The target was a YceD family protein from Paeniroseomonas aquatica. Its binding site consisted mainly of strands, where exposed hydrophobic side chains lay among charged and polar ones.

Target sequence: MPPELTLPEFHRPVPLGTVGQAGRRLALEATPEECAALAGRLGILDLASLTASLQLLPEEGGSVRVEGRLVARLTQACVVSLDPVGQAVDEEIAFRLLPPGREPQDGPDDIDEIESPDGIADLGEALAELLALALDPYPRAPAAELPAEAGGAVTGGFAALAALRRKG

Starting nanobody (VHH) sequence: QVQLVESGGGLVQPGGSLRLSCVDSRSISSSYIPNWYRQAPGKERELVAALALDGETLYADSVKGRFTISRDNAKNTVYLQMRDLKPEDTAVYYCNLWDVRELRYGPWGQGTQVTVSS

The predicted pose of the binder on its target:
């Protein structure tokens, strides 16, 4: 097909009906080709690896709870010096897959919910979206620092990154 | 042992050209992003060019349009083609391979001197 077709870069469809009462475990790993495509989508220098270990747990009403761990190693360019800057992502993740006909609820109190039209969820795309949220928005090499500004956004940026890693 | 050997430096007049080479004694693989740095006397080492694994190139503003980074995987060689050289380009030039799996720089070579003077 022509290259402008919207093919998922990291496509891992899972029919919800295959999740039995005991649940289902999945180990997902992006191939080198999938990692290269995701790096382009994310605007980063390289995605060396992207893996996840997931537990799928059925819930009453036909939804499926997904819990697991997302692990990635990637390289971004420093916003100041263009030096390569590494990021290792290692986070605990949780979300819910909704059966057909149910829409996500925007509540303050719970995990993300993902629609599954036709009863099939793309776990690869879900993981790619979670990875995008985990990226450092202002990567900095150790030798390239912001000007010596008092107390400002520098501490905020590092604190946000540390909080993400602590939850993972 | 991983050893980087830079070569191609020398004395050149302003407006001249040089091509620097960097040879790795081991294979340059898809696990490394090649970079060129330079260090002028009394200054910090600065990035000049980088070649991402997908072929995208990055250049410092001071050399954009004049320098070109490239590689030849069959020869395990990374190049820096320098054109329209200026006195401020005078420096020792180093190549380095950023390890995308370990997220760190590889070992540094000895560098090659480029001197631009009339």

Residues are numbered sequentially along each chain, not by an antibody scheme. All structures and binding outcomes here were predicted from modelled interfaces, not measured.

At the start, the binder's CDR1 and CDR2 met target L45 and D46, its framework met L82 and D83, and CDR3 lay along R73, T75 and the stretch from D83 to G86. Each mutant carried one replacement and was compared with the reference, the best design up to that point.

## I33V

Binder I33, in CDR1, rested against target L45. Shortening it to valine was strongly disfavored by the calculation. The mutant could not be placed reliably on the target, suggesting that this hydrophobic contact needed isoleucine's extra reach.

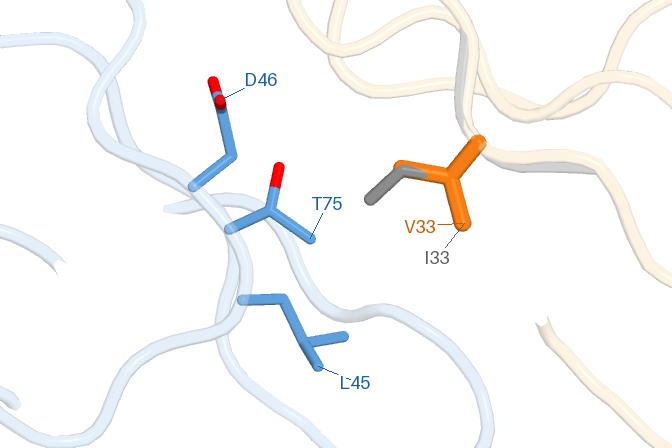
I33V overlaid on the reference pose near target L45, D46 and T75, with the old side chain gray, the new one orange and target residues blue. Here and below, any dashes link polar atoms that lie close in one sampled model; the text counts only contacts that most of the models share.

## L103N

In CDR3, binder L103 lay against target R73 and G86. The calculation heavily disfavored asparagine here, and no dependable binding mode emerged. A polar amide was probably a poor cover for glycine backbone and the aliphatic stem of arginine.

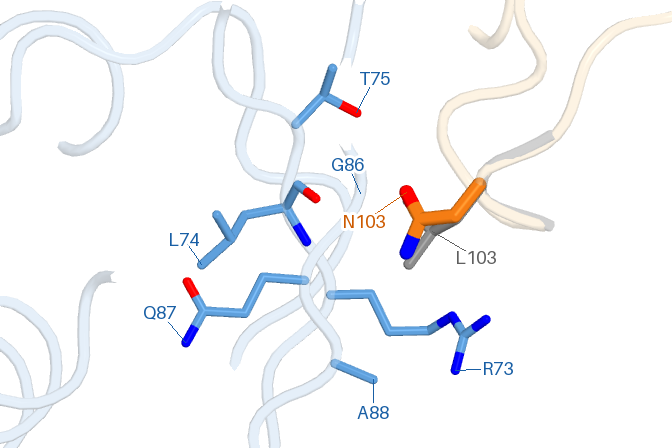
L103N overlaid on the reference pose near target R73, G86 and A88.

## L103Y

The same leucine, touching target R73 and G86, was next replaced by tyrosine. This too was strongly disfavored, leaving the complex uncertain. Either the ring's bulk or its hydroxyl could have been responsible, and this mutant alone could not separate them.

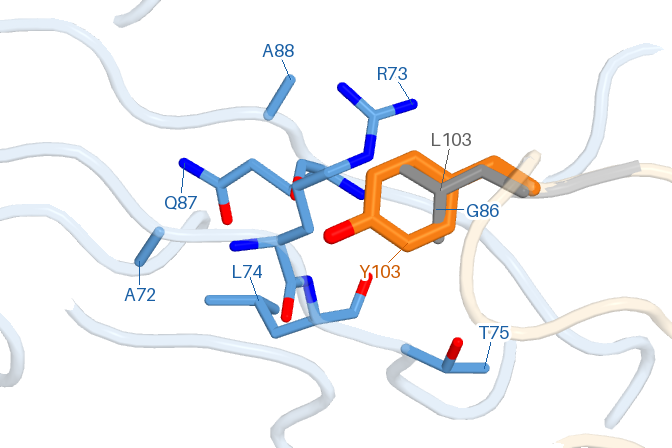
L103Y overlaid on the reference pose beside target R73, T75 and G86.

## V100Y

Binder V100, in CDR3, sat against target D46. Tyrosine in its place was disfavored by a wide margin. With no trustworthy pose to inspect, crowding by the much larger side chain was only a plausible explanation.

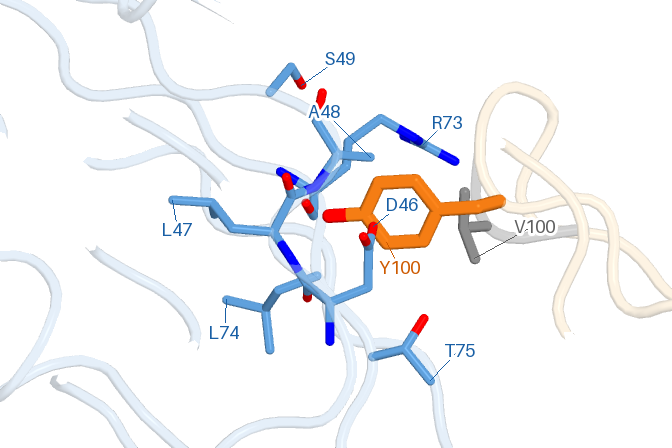
V100Y overlaid on the reference pose near target D46, A48 and T75.

## D54A

Binder D54, in CDR2, had no persistent contact with the target. The calculation favored alanine, and D54A became the reference. The new methyl group grazed target A36, while binder L103 gained contact with A88. So light a touch explained little; removing a carboxylate near a site containing acidic D46 may have mattered more.

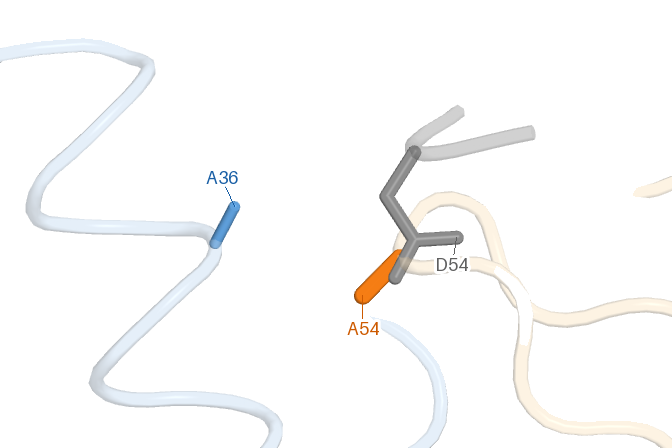
D54A beside target A36.

## L103K

In the new reference, binder L103 contacted target R73, G86, Q87 and A88. A lysine replacement was sharply disfavored and yielded no reliable complex. It would have brought positive charge next to R73, probably compounding the loss of a nonpolar surface.

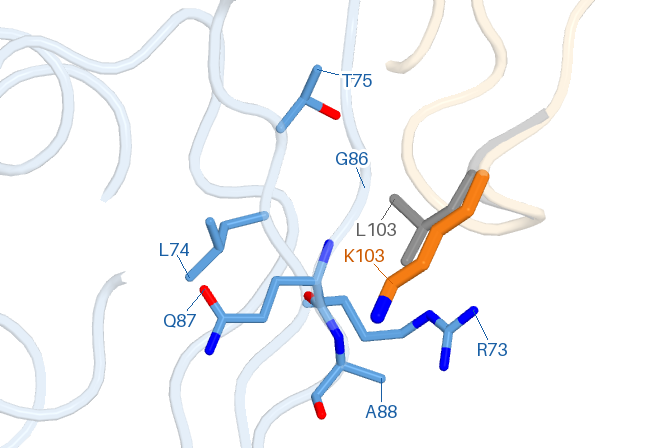
L103K overlaid on the reference pose near target R73, G86, Q87 and A88.

## L103F

Phenylalanine was then tried in place of L103, on the same patch of target R73, G86, Q87 and A88. It was favored by the calculation and joined D54A in the reference. The ring kept those partners, the binder shifted, and binder L53 formed a backbone-to-backbone hydrogen bond with target L45.

A flat, nonpolar ring likely suited this stretch of strand. Asparagine, lysine and tyrosine all carried polar groups, which pointed to tyrosine's hydroxyl as its liability, although that mutant had been tested before D54A.

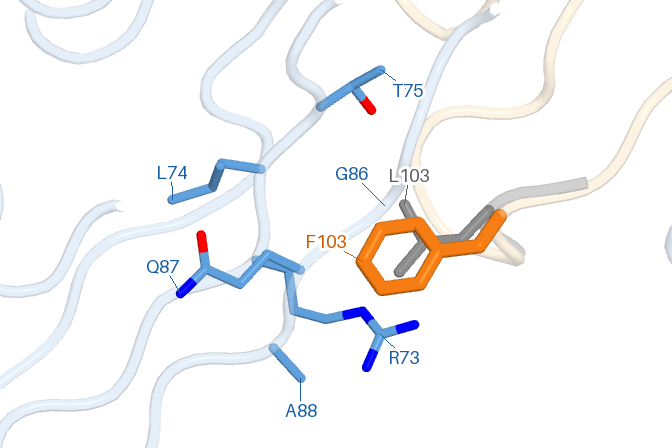
L103F against target R73, G86, Q87 and A88, with the earlier binder overlaid on the new pose.

## L58V

Binder L58, in CDR2, leaned on target L45. Valine was neither favored nor disfavored, so leucine stayed. In a shifted pose, V58 met target L82 instead, apparently trading one hydrophobic contact for a comparable one.

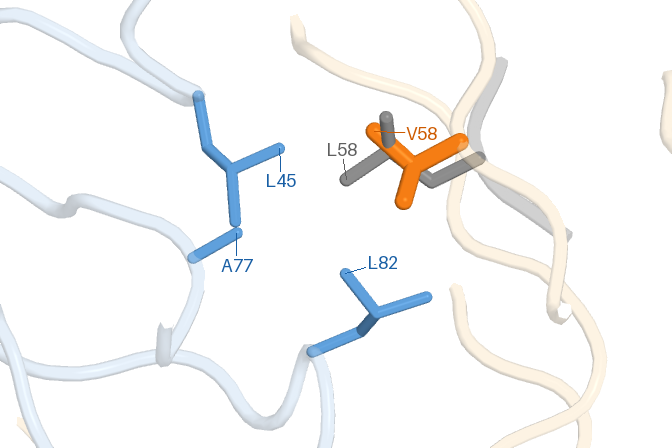
L58V among target L45, A77 and L82.

## R104E

Binder R104, in CDR3, made no steady contact with the target. Reversing its charge with glutamate left the calculation essentially indifferent, and the reference stood. Although the pose moved, E104 also found no lasting partner, suggesting that charge mattered little here.

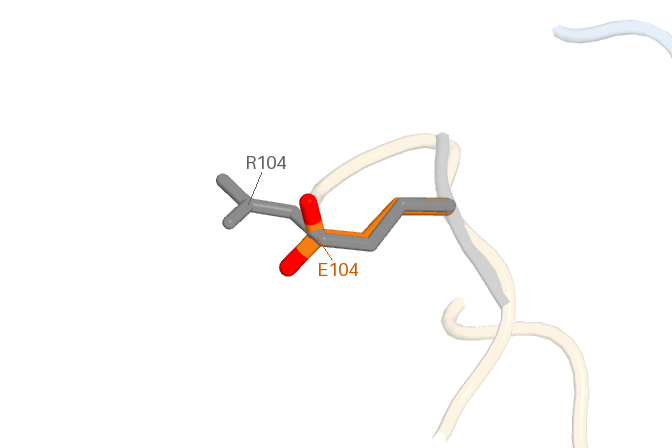
R104E with the earlier binder overlaid on the new pose and no target residue close enough to draw.

## R104W

The same unengaged arginine was replaced by tryptophan. The calculation strongly disfavored this mutant and gave it no convincing placement. Lost contacts could not explain the result; perhaps the bulky ring disturbed CDR3 where flexible, charged side chains had not.

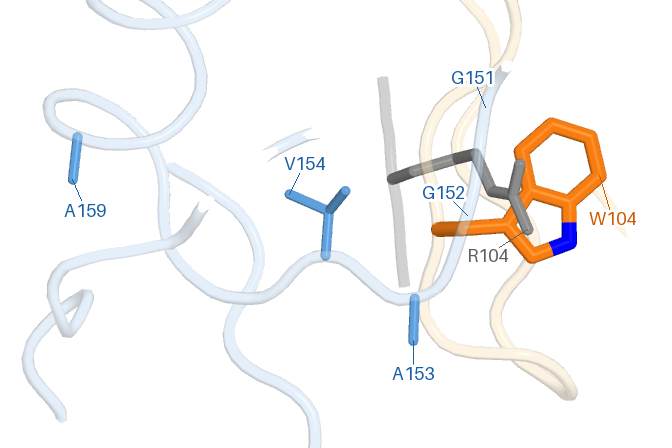
R104W with target G151, G152, A153, V154 and A159.

## E56H

In CDR2, binder E56 lacked a stable target partner. Histidine made no clear difference to the calculation and was not kept. It brushed target I44, and as the pose shifted, binder A54 settled against A36 and binder W108 reached P147, while F103 lost target A88. These gains and losses may have cancelled.

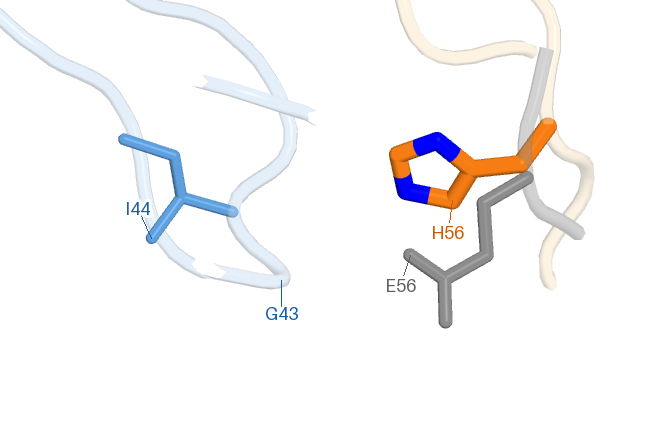
E56H near target G43 and I44.

## L53T

Binder L53, in CDR2, touched target D46 with its side chain and hydrogen-bonded to L45 through its backbone. Threonine was favored, and the reference now held D54A, L103F and L53T.

T53 kept both interactions and added hydrogen bonds to D46 and to the backbone of L45. The pose adjusted, bringing binder A54 against target A36. A short side chain bearing a hydroxyl probably matched this polar strand edge better than leucine, whose side chain cannot form hydrogen bonds.

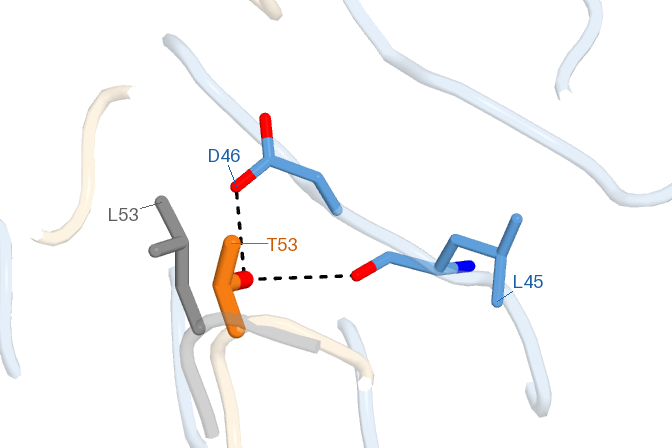
L53T beside target L45 and D46.

## G106V

Binder G106, in CDR3, had no consistent target contact. The calculation rated valine about equally, so glycine remained. V106 engaged nothing steadily either, and a shift separated binder A54 from target A36, apparently at little cost.

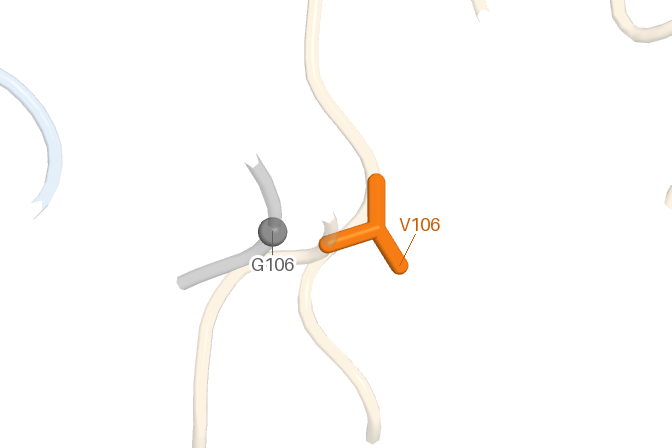
G106V, with no target residue close enough to draw.

## A52L

Binder A52, in CDR2, lay against target L45. Enlarging it to leucine was disfavored by the calculation. L52 still touched L45, but the binder moved: T53 lost its backbone-to-backbone bond with L45, and I33 lost target D46 and T75. The larger side chain seemed to wedge neighbouring contacts apart.

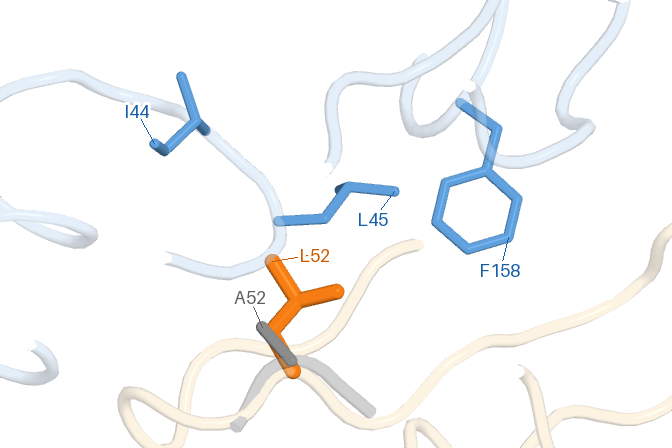
A52L near target I44, L45 and F158, with the earlier binder overlaid on the new pose.

## V100T

Binder V100, still against target D46, was replaced by the similarly shaped threonine. The calculation showed no real preference, and valine was retained. T100 kept the contact without adding a hydrogen bond. Together with V100Y, this suggested that size mattered more than polarity here.

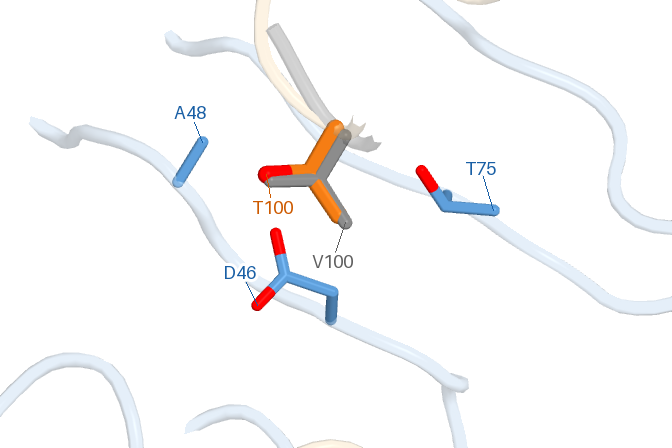
V100T near target D46, A48 and T75.

## The resulting design

The best design combined D54A, L103F and L53T. It was strongly favored over the starting nanobody, and its interface was predicted with confidence.

Final sequence: QVQLVESGGGLVQPGGSLRLSCVDSRSISSSYIPNWYRQAPGKERELVAALATAGETLYADSVKGRFTISRDNAKNTVYLQMRDLKPEDTAVYYCNLWDVREFRYGPWGQGTQVTVSS

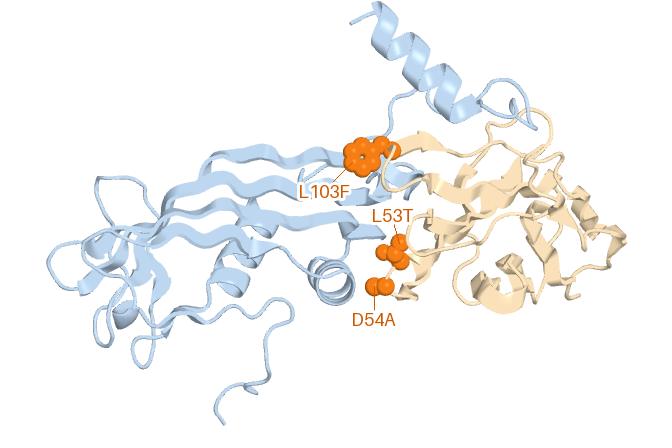
The final complex, with the target pale blue, the binder pale orange and side chains differing from the start as orange spheres.

## What this target wants

Around target L45 and D46, the predictions favored a close fit: isoleucine at binder position 33, small alanine at 52, hydrogen-bonding threonine at 53, alanine over aspartate at 54, and compact valine or threonine at 100. Against target R73 and G86 to A88, they favored a wholly nonpolar side chain at 103, with phenylalanine ahead of leucine.

Several untested binder residues also carried the modelled interface. Y37 hydrogen-bonded to target D83, W98 to T75, and the backbone of R101 to R73, while L47 covered L82, W98 and Y105 covered P84, and W108 met P147.

Binder positions 56, 58, 104 and 106 each tolerated a replacement without predicted gain. The predictions argued against shortening I33, placing polar or charged groups at 103, and adding bulk at 52, 100 or 104.